# Designing a nanobody against ribosomal protein bL17

The target is bL17, a protein of the bacterial large ribosomal subunit. The site spans neighboring helices, a loop containing glycine and proline, and nearby strand residues. Nothing here rests on binding measurements: the structures and outcomes are all computed.

Target sequence: MRHRKSGRKLGRTSSHRKALFSNMVASLVTYGRIETTEAKAKELRSIAERTINWGVGVSELLGKEPSQLSKEEQAKLVHARRMAQRVLKNEDALRLLFSEVAPKLAGRPGGYTRVLKTRNRRGDAAPMAFIELVTARAS

Starting nanobody: EVQLVESGGGQVETGGSLRLSCQASGSISSIKAMAWFRQRPGKEREFVATIFIKSGTTTYGSSVKGRFTISRDNAKSTVYLQMNSLKPEDTAVYYCYAPDRYSESWGQGTQVTVSS

A model of the two together, with the target as the first chain:
């Protein structure tokens, strides 16, 4: 049963990567910055930026009182939260994305994160990096 | 390139008011929102308020909501921060901020000092 072995391999690899990146995006949103291997930071960047963009893309609606939102605007907010939640399974991180991170990045068309090389890890000498939100530190 | 110039900072007693101004110049046509951040002594910069330039929609940090008001005058390319009911913990350098995809434009900062 080649399908079973192939599907199990792909599913296990995909599920493990999804869980890893979900936890890393949650940490990034919660703490503003994390350290990981440079390779993981670069892979994480696209996932993190897409996820954060769901919040930033509706940041203007987040500034309105609920009574001021049209039905279409309310639906857009619900949709944005659902799409972000596909990655951010942690409810506290999801709440922080919309309540704190998105307002800080409002008006930004993209480029919400930066990757900064740090050191080589002992043992295997893997290149390490920070990935951080662009507003995480004072200039 | 965008330049941001803050003004209006100074010293005021607890309960007092100040109005900060931030004038934008340069390549400002792509700016969708402008914001105020502040850096209190020994702290990292924290979000204060944002205004969307076209709609006028505003968002506030929880520590200033109800006391501070951000507004704009698009004809003058200027954003204001009206600060009322000031407290000693509002003492900070206040920075104007305009986000861009590949750069961040920050003003030089204006000092606000609230004496007890």
């Amino acid at each position: 049963m080649r399908h079973r072995k192939s599907g199990r391999k792909l599913g296990r690899t995909s599920s493990h990567r999804k869980a890893l990146f979900s936890n890393m995006v949650a940490s990034l949103v919660t703490y503003g910055r994390i350290e990981t291997t440079e390779a993981k930071a670069k892979e994480l960047r696209s996932i993190a930026e897409r996820t954060i963009n769901w919040g930033v893309g509706v940041s203007e609606l987040l500034g309105k009182e609920p009574s001021q939102l049209s039905k279409e605007e309310q639906a857009k907010l619900v949709h944005a939260r659902r799409m972000a939640q596909r990655v951010l399974k942690n409810e506290d991180a999801l709440r922080l994305l919309f309540s704190e991170v998105a307002p800080k990045l409002a008006g930004r068309p993209g480029g919400y994160t930066r990757v900064l090389k740090t050191r080589n890890r002992r043992g295997d000498a893997a290149p390490m990096a920070f990935i951080e939100l662009v507003t995480a530190r004072a200039s | 390139e965008v330049q941001l110039v803050e003004s209006g900072g100074g010293q005021v007693e607890t309960g007092g008011s100040l109005r900060l101004s931030c004038q934008a110049s340069g390549s400002i046509s792509s700016i969708k929102a402008m914001a105020w951040f502040r850096q209190r002594p020994g702290k990292e910069r924290e979000f204060v308020a944002t205004i969307f330039i076209k709609s006028g929609t505003t968002t506030y940090g929880s520590s200033v909501k109800g006391r501070f008001t951000i507004s704009r005058d698009n004809a003058k390319s200027t954003v204001y921060l009206q600060m009322n009911s000031l407290k000693p913990e509002d003492t900070a350098v206040y920075y104007c901020y305009a986000p861009d995809r590949y750069s961040e434009s920050w003003g030089q900062g204006t000092q606000v000092t609230v004496s007890s």

Numbering runs sequentially along each chain, with no antibody scheme. Substitutions are always in the binder, and each variant is compared with the template, meaning the best design so far.

## The CDR2 face and the CDR3 salt bridge

The binder is first altered by T57V, and its predicted grip tightens greatly. In CDR2, Thr57 rests against the target's Glu60 and Gly63. Valine keeps both contacts and adds Lys64, while the binder's framework Phe37 picks up target Thr135. Valine is nearly threonine's shape, with a methyl replacing the hydroxyl, so it probably suits the nonpolar parts of this helix end better. This variant becomes the template.

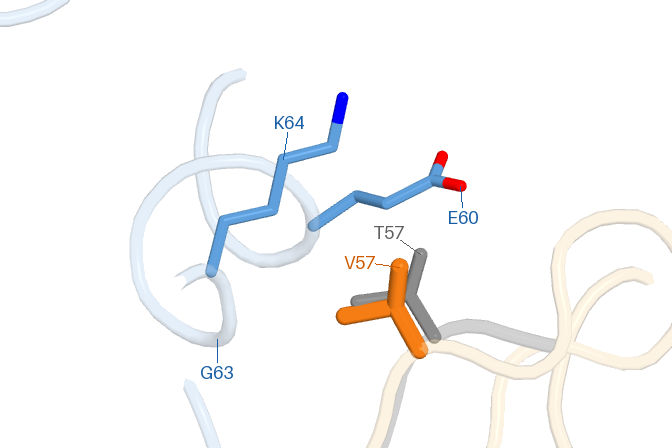
T57V beside target Glu60, Gly63 and Lys64, with the old side chain gray, the new one orange and the target's residues blue. Here and below, any dashes link polar atoms that lie close in one sampled model; only those that persist from model to model count as bonds in the text.

Incorporating F52M/E104F is expected to reduce affinity sharply. In the template, CDR2's Phe52 lies across target Ser59, Glu60 and Ala106, while CDR3's Glu104 forms a salt bridge with target Arg108 and touches Val134. The variant cannot be placed reliably on the target. It gives up both a rigid aromatic surface and a charge pair, and either loss could matter.

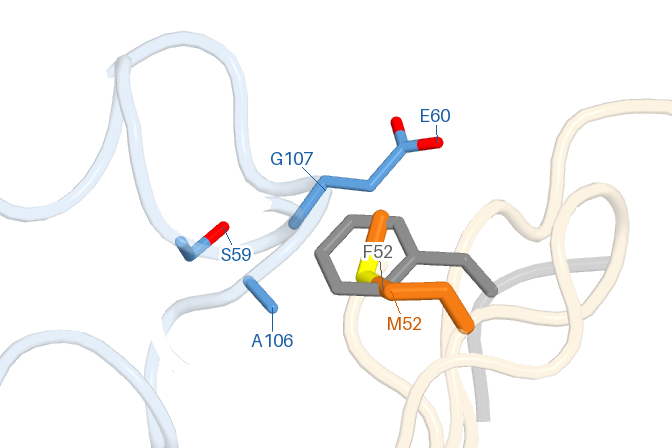
F52M with target Ser59, Glu60, Ala106 and Gly107.

The E104M change alone also seems to hurt predicted binding badly, again leaving no dependable binding geometry. Methionine could offer a hydrophobic surface to target Val134, but it cannot pair with Arg108. Since both uncharged replacements accompany large setbacks, the carboxylate is probably what counts.

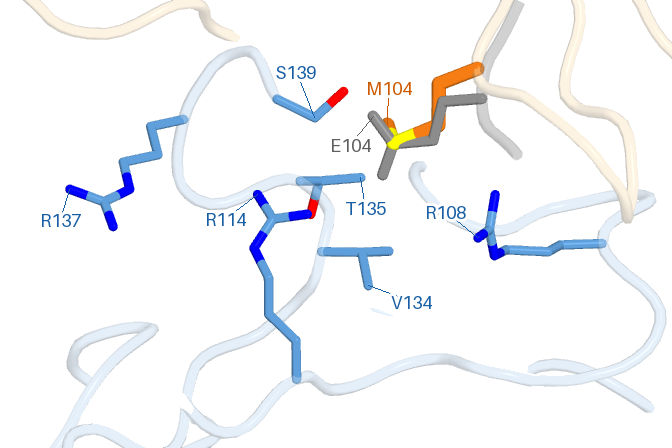
E104M amid target Arg108, Arg114, Val134, Thr135, Arg137 and Ser139.

## Along the target's helix ends and loop

T50N leaves the modeled hold looser than the template's. CDR2's Thr50 hydrogen-bonds to the backbone of target Pro103, whereas Asn50 only grazes Ala106, and the binder's Thr59 loses its contact with Pro103 too. An amide can bond to backbone, but in these surroundings it apparently lacks the right alignment.

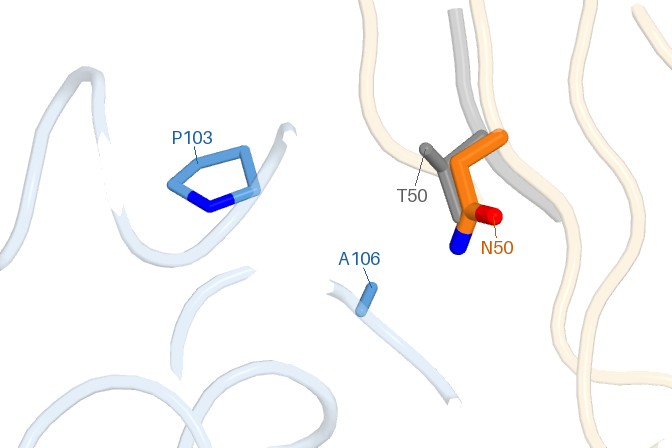
T50N next to target Pro103 and Ala106.

What is modeled next is K54R/D100S, and it appears to leave binding essentially unaffected. Neither lysine nor arginine at CDR2 position 54 makes a lasting contact. In CDR3, Asp100 brushes target Arg108 and Ser100 brushes Pro109, so little seems to be at stake there. A salt bridge appears between binder Glu44 and target Arg137 without any net benefit, and the template stays.

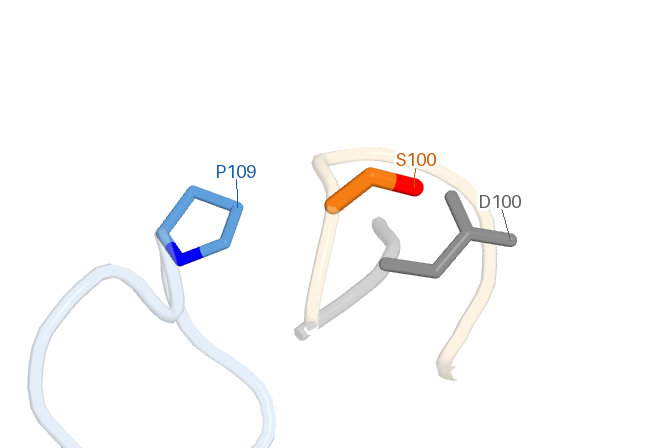
D100S near target Pro109.

The binder is altered by K32Y/F52V, which loosens its predicted grip drastically. CDR1's Lys32 only skims target Gly107, but Phe52 covers Ser59, Glu60 and Ala106, a span that valine is probably too short to reach. No trustworthy complex emerges. Removing the ring is a plausible cause, although the bulky Tyr32 may contribute.

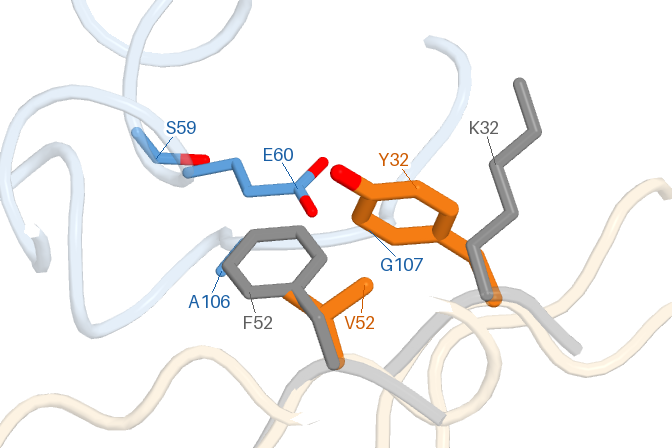
K32Y/F52V laid onto the template's pose, with target Ser59, Glu60, Ala106 and Gly107.

Incorporating A33I/S55G is predicted to cut affinity steeply, and the binder's placement becomes uncertain. CDR1's Ala33 sits lightly against target Ala106 and Gly107, where isoleucine may not fit. Glycine at CDR2 position 55 removes the hydroxyl that hydrogen-bonds to target Glu60. The two effects cannot be separated.

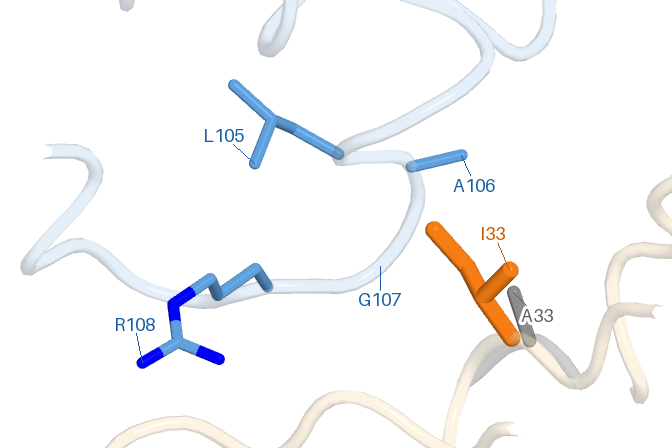
A33I laid onto the template's pose, beside target Leu105, Ala106, Gly107 and Arg108.

The S55T/V57G change seems to do severe harm to computed binding, with no convincing docked arrangement. Threonine retains a hydroxyl, but its extra methyl might disturb the bond to target Glu60. Glycine removes the valine side chain that lies against Glu60, Gly63 and Lys64, and may also make CDR2 more flexible.

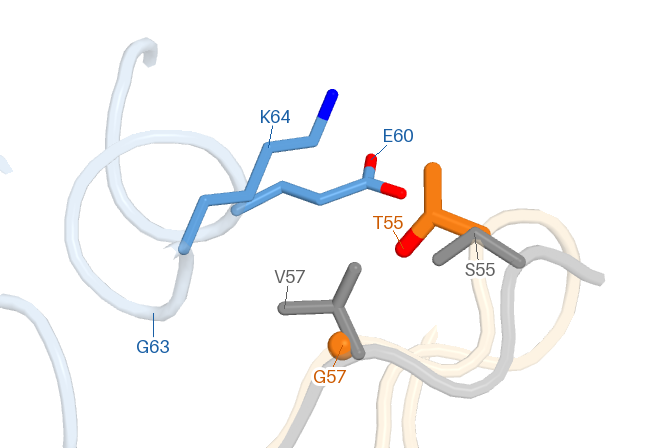
S55T/V57G laid onto the template's pose, facing target Glu60, Gly63 and Lys64.

K32V/T50L leaves the predicted hold far looser than the template's. Val32 now presses on target Gly107, which lysine hardly reached, and Leu50 settles against Ala106. However, Thr50's hydrogen bond to the Pro103 backbone is gone. Covering a backbone polar group without supplying a partner is often costly and may be the problem here, though Val32 could share the blame.

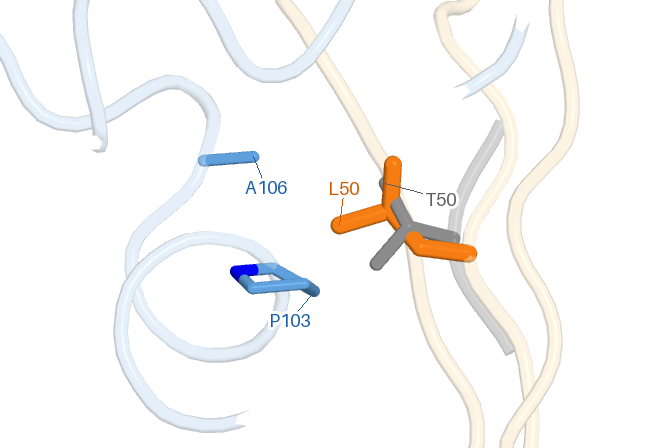
T50L against target Pro103 and Ala106.

## The patch between the helices and the CDR3 edge

What is modeled in this case is T59L/D100Y, and it appears to enhance binding. CDR2's Thr59 touches only target Pro103, while leucine also reaches Ser59, Leu62 and Gly63, bridging the two helices. Tyr100 merely brushes Pro109, as Asp100 did Arg108. The binder loses its Phe37 contact with target Lys104 and its Pro99 contact with Gly107. Leucine's broader hydrophobic contact is the likelier source of the gain, though it is not tested alone. Both substitutions enter the template.

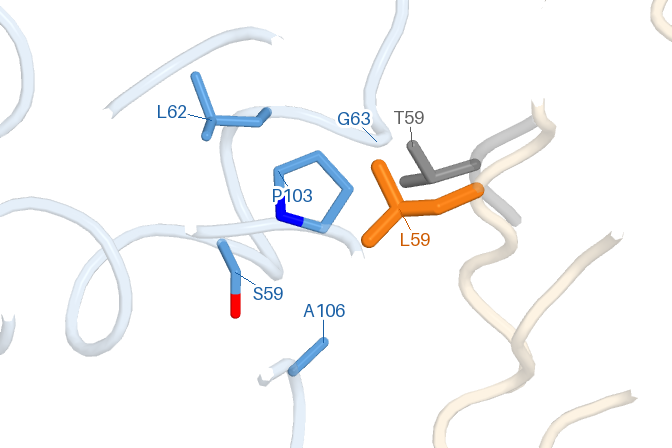
T59L among target Ser59, Leu62, Gly63, Pro103 and Ala106.

The binder is then altered by A33G/Y100D, and its predicted grip weakens greatly, with no well-defined complex. Ala33 and Tyr100 each make only light contact, with target Ala106 and Gly107 and with Pro109 respectively, so the contacts do not explain so large a drop. Aspartate was tolerated at position 100 earlier, which casts suspicion on Gly33, perhaps through a floppier CDR1.

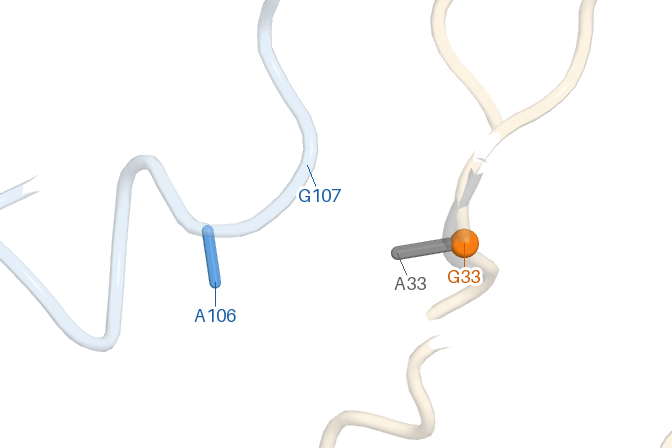
A33G laid onto the template's pose, near target Ala106 and Gly107.

Incorporating Y97W/Y100A is expected to reduce affinity. CDR3's Tyr97 hydrogen-bonds to target Arg108, whereas tryptophan only leans against it, having no hydroxyl to offer. Ala100 grazes Pro109 much as tyrosine did, and binder Pro99 regains target Gly107. The lost hydrogen bond is the most visible explanation, but Ala100 may play a part.

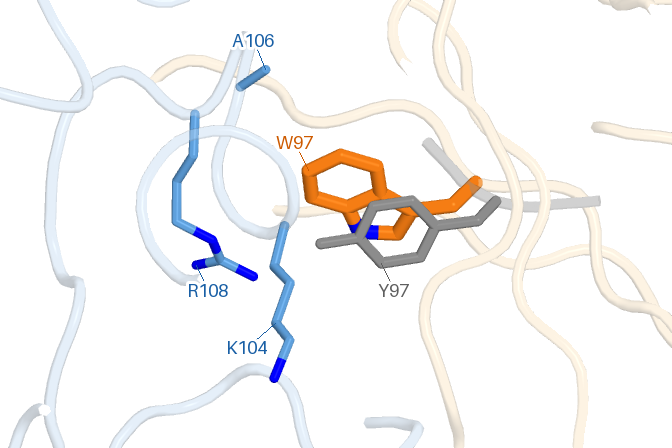
Y97W with target Lys104, Ala106 and Arg108.

The V57I/L59T change seems to hurt predicted binding. Isoleucine meets the same target residues as valine, Glu60, Gly63 and Lys64, so its extra carbon finds no new partner. Thr59 retreats to Pro103 alone, giving up target Ser59, Leu62 and Gly63. That supports a role for leucine's reach, without ruling out a cost from Ile57.

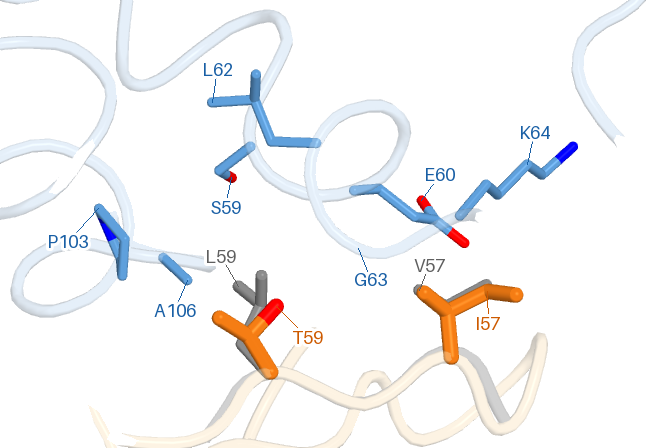
V57I/L59T facing target Ser59, Glu60, Leu62, Gly63, Lys64, Pro103 and Ala106.

## CDR2 and CDR3 against the target's backbone

T50N/T58A leaves the modeled hold tighter than the template's. In this template Thr50 only skims target Pro103 and Ala106, and Asn50 hydrogen-bonds to the backbone of both. Position 58 just brushes target Gly63 with either residue. Elsewhere, binder Phe52 gains target Gly107, binder Arg101 bonds to the Pro109 backbone, and the backbone of binder Ser103 bonds to Arg108.

T50N was unfavorable earlier, so context evidently matters. This time threonine has no hydrogen bond to lose, and Leu59, Tyr100 or Ala58 may help position the amide. The pair is carried forward.

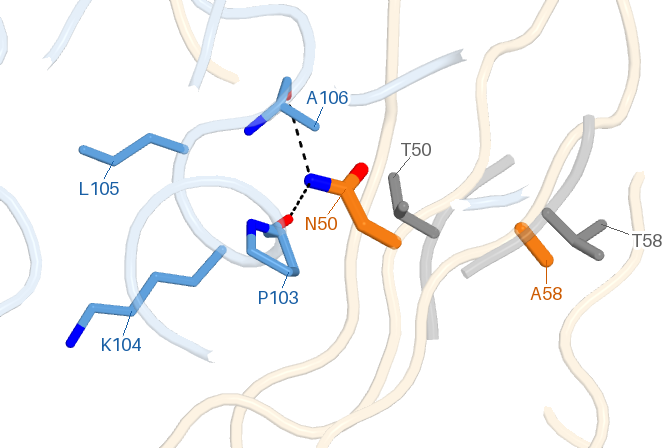
T50N/T58A alongside target Pro103, Lys104, Leu105 and Ala106.

What is modeled here is V57G/Y102G, and it appears to impair binding. Val57 rests on target Glu60 and Gly63, and CDR3's Tyr102 on Gly111, but neither glycine keeps a stable contact. Both of Asn50's bonds to the target backbone also vanish, as does Phe52's contact with Gly107. Removing these side chains may let the center of the interface shift.

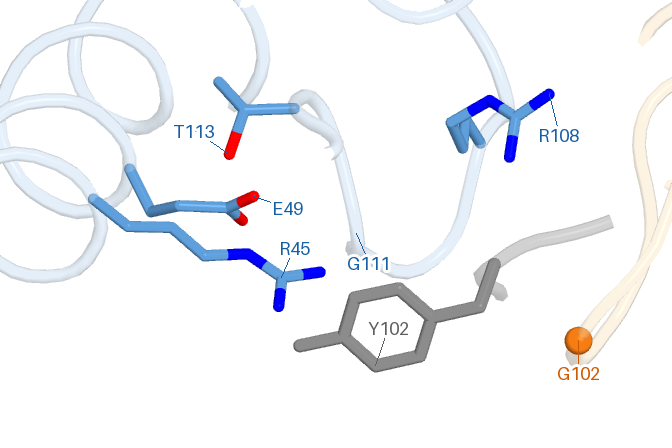
Y102G near target Arg45, Glu49, Arg108, Gly111 and Thr113.

## The interface as a whole

The best design carries T50N/T57V/T58A/T59L/D100Y. It has a confidently modeled interface and is predicted to bind far better than the starting nanobody.

Final nanobody: EVQLVESGGGQVETGGSLRLSCQASGSISSIKAMAWFRQRPGKEREFVANIFIKSGVALYGSSVKGRFTISRDNAKSTVYLQMNSLKPEDTAVYYCYAPYRYSESWGQGTQVTVSS

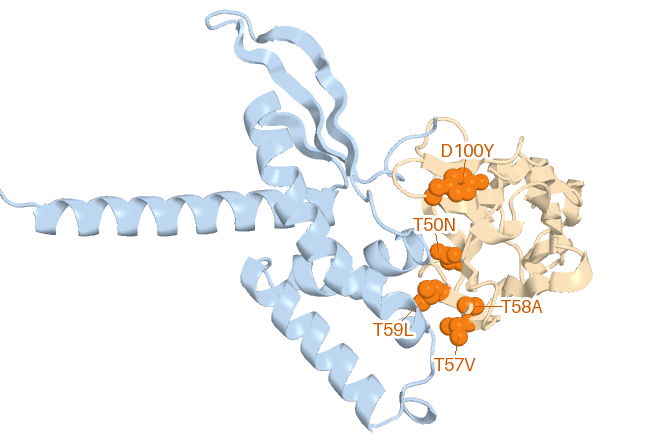
The final complex, with the target pale blue, the binder pale orange and the side chains that differ from the start as orange spheres.

On the helix ends, the predictions favor hydrophobic CDR2 side chains: a compact valine at 57 against target Glu60 and Gly63, and a leucine at 59 reaching from target Leu62 to Pro103. They also favor keeping the Phe52 ring over target Ser59, Glu60, Ala106 and Gly107, with Ser55 bonding to Glu60.

The target backbone at Pro103 and Ala106 appears to want a polar partner at binder position 50, with asparagine preferred only in the later context. Target Arg108 anchors CDR3, and the models favor the hydroxyl of Tyr97 and the negative charge of Glu104, which in the final design also pairs with target Arg114. Binder Tyr102 covers target Gly111, while positions 54 and 100 look more forgiving.

The clearest thing to avoid is a hydrophobic replacement for Glu104. The predictions also disfavor variants that lose Phe52, Ser55 or Tyr97, put leucine at 50 or glycine at 57 or 102, or resize Ala33, although each of those lessons comes from paired substitutions.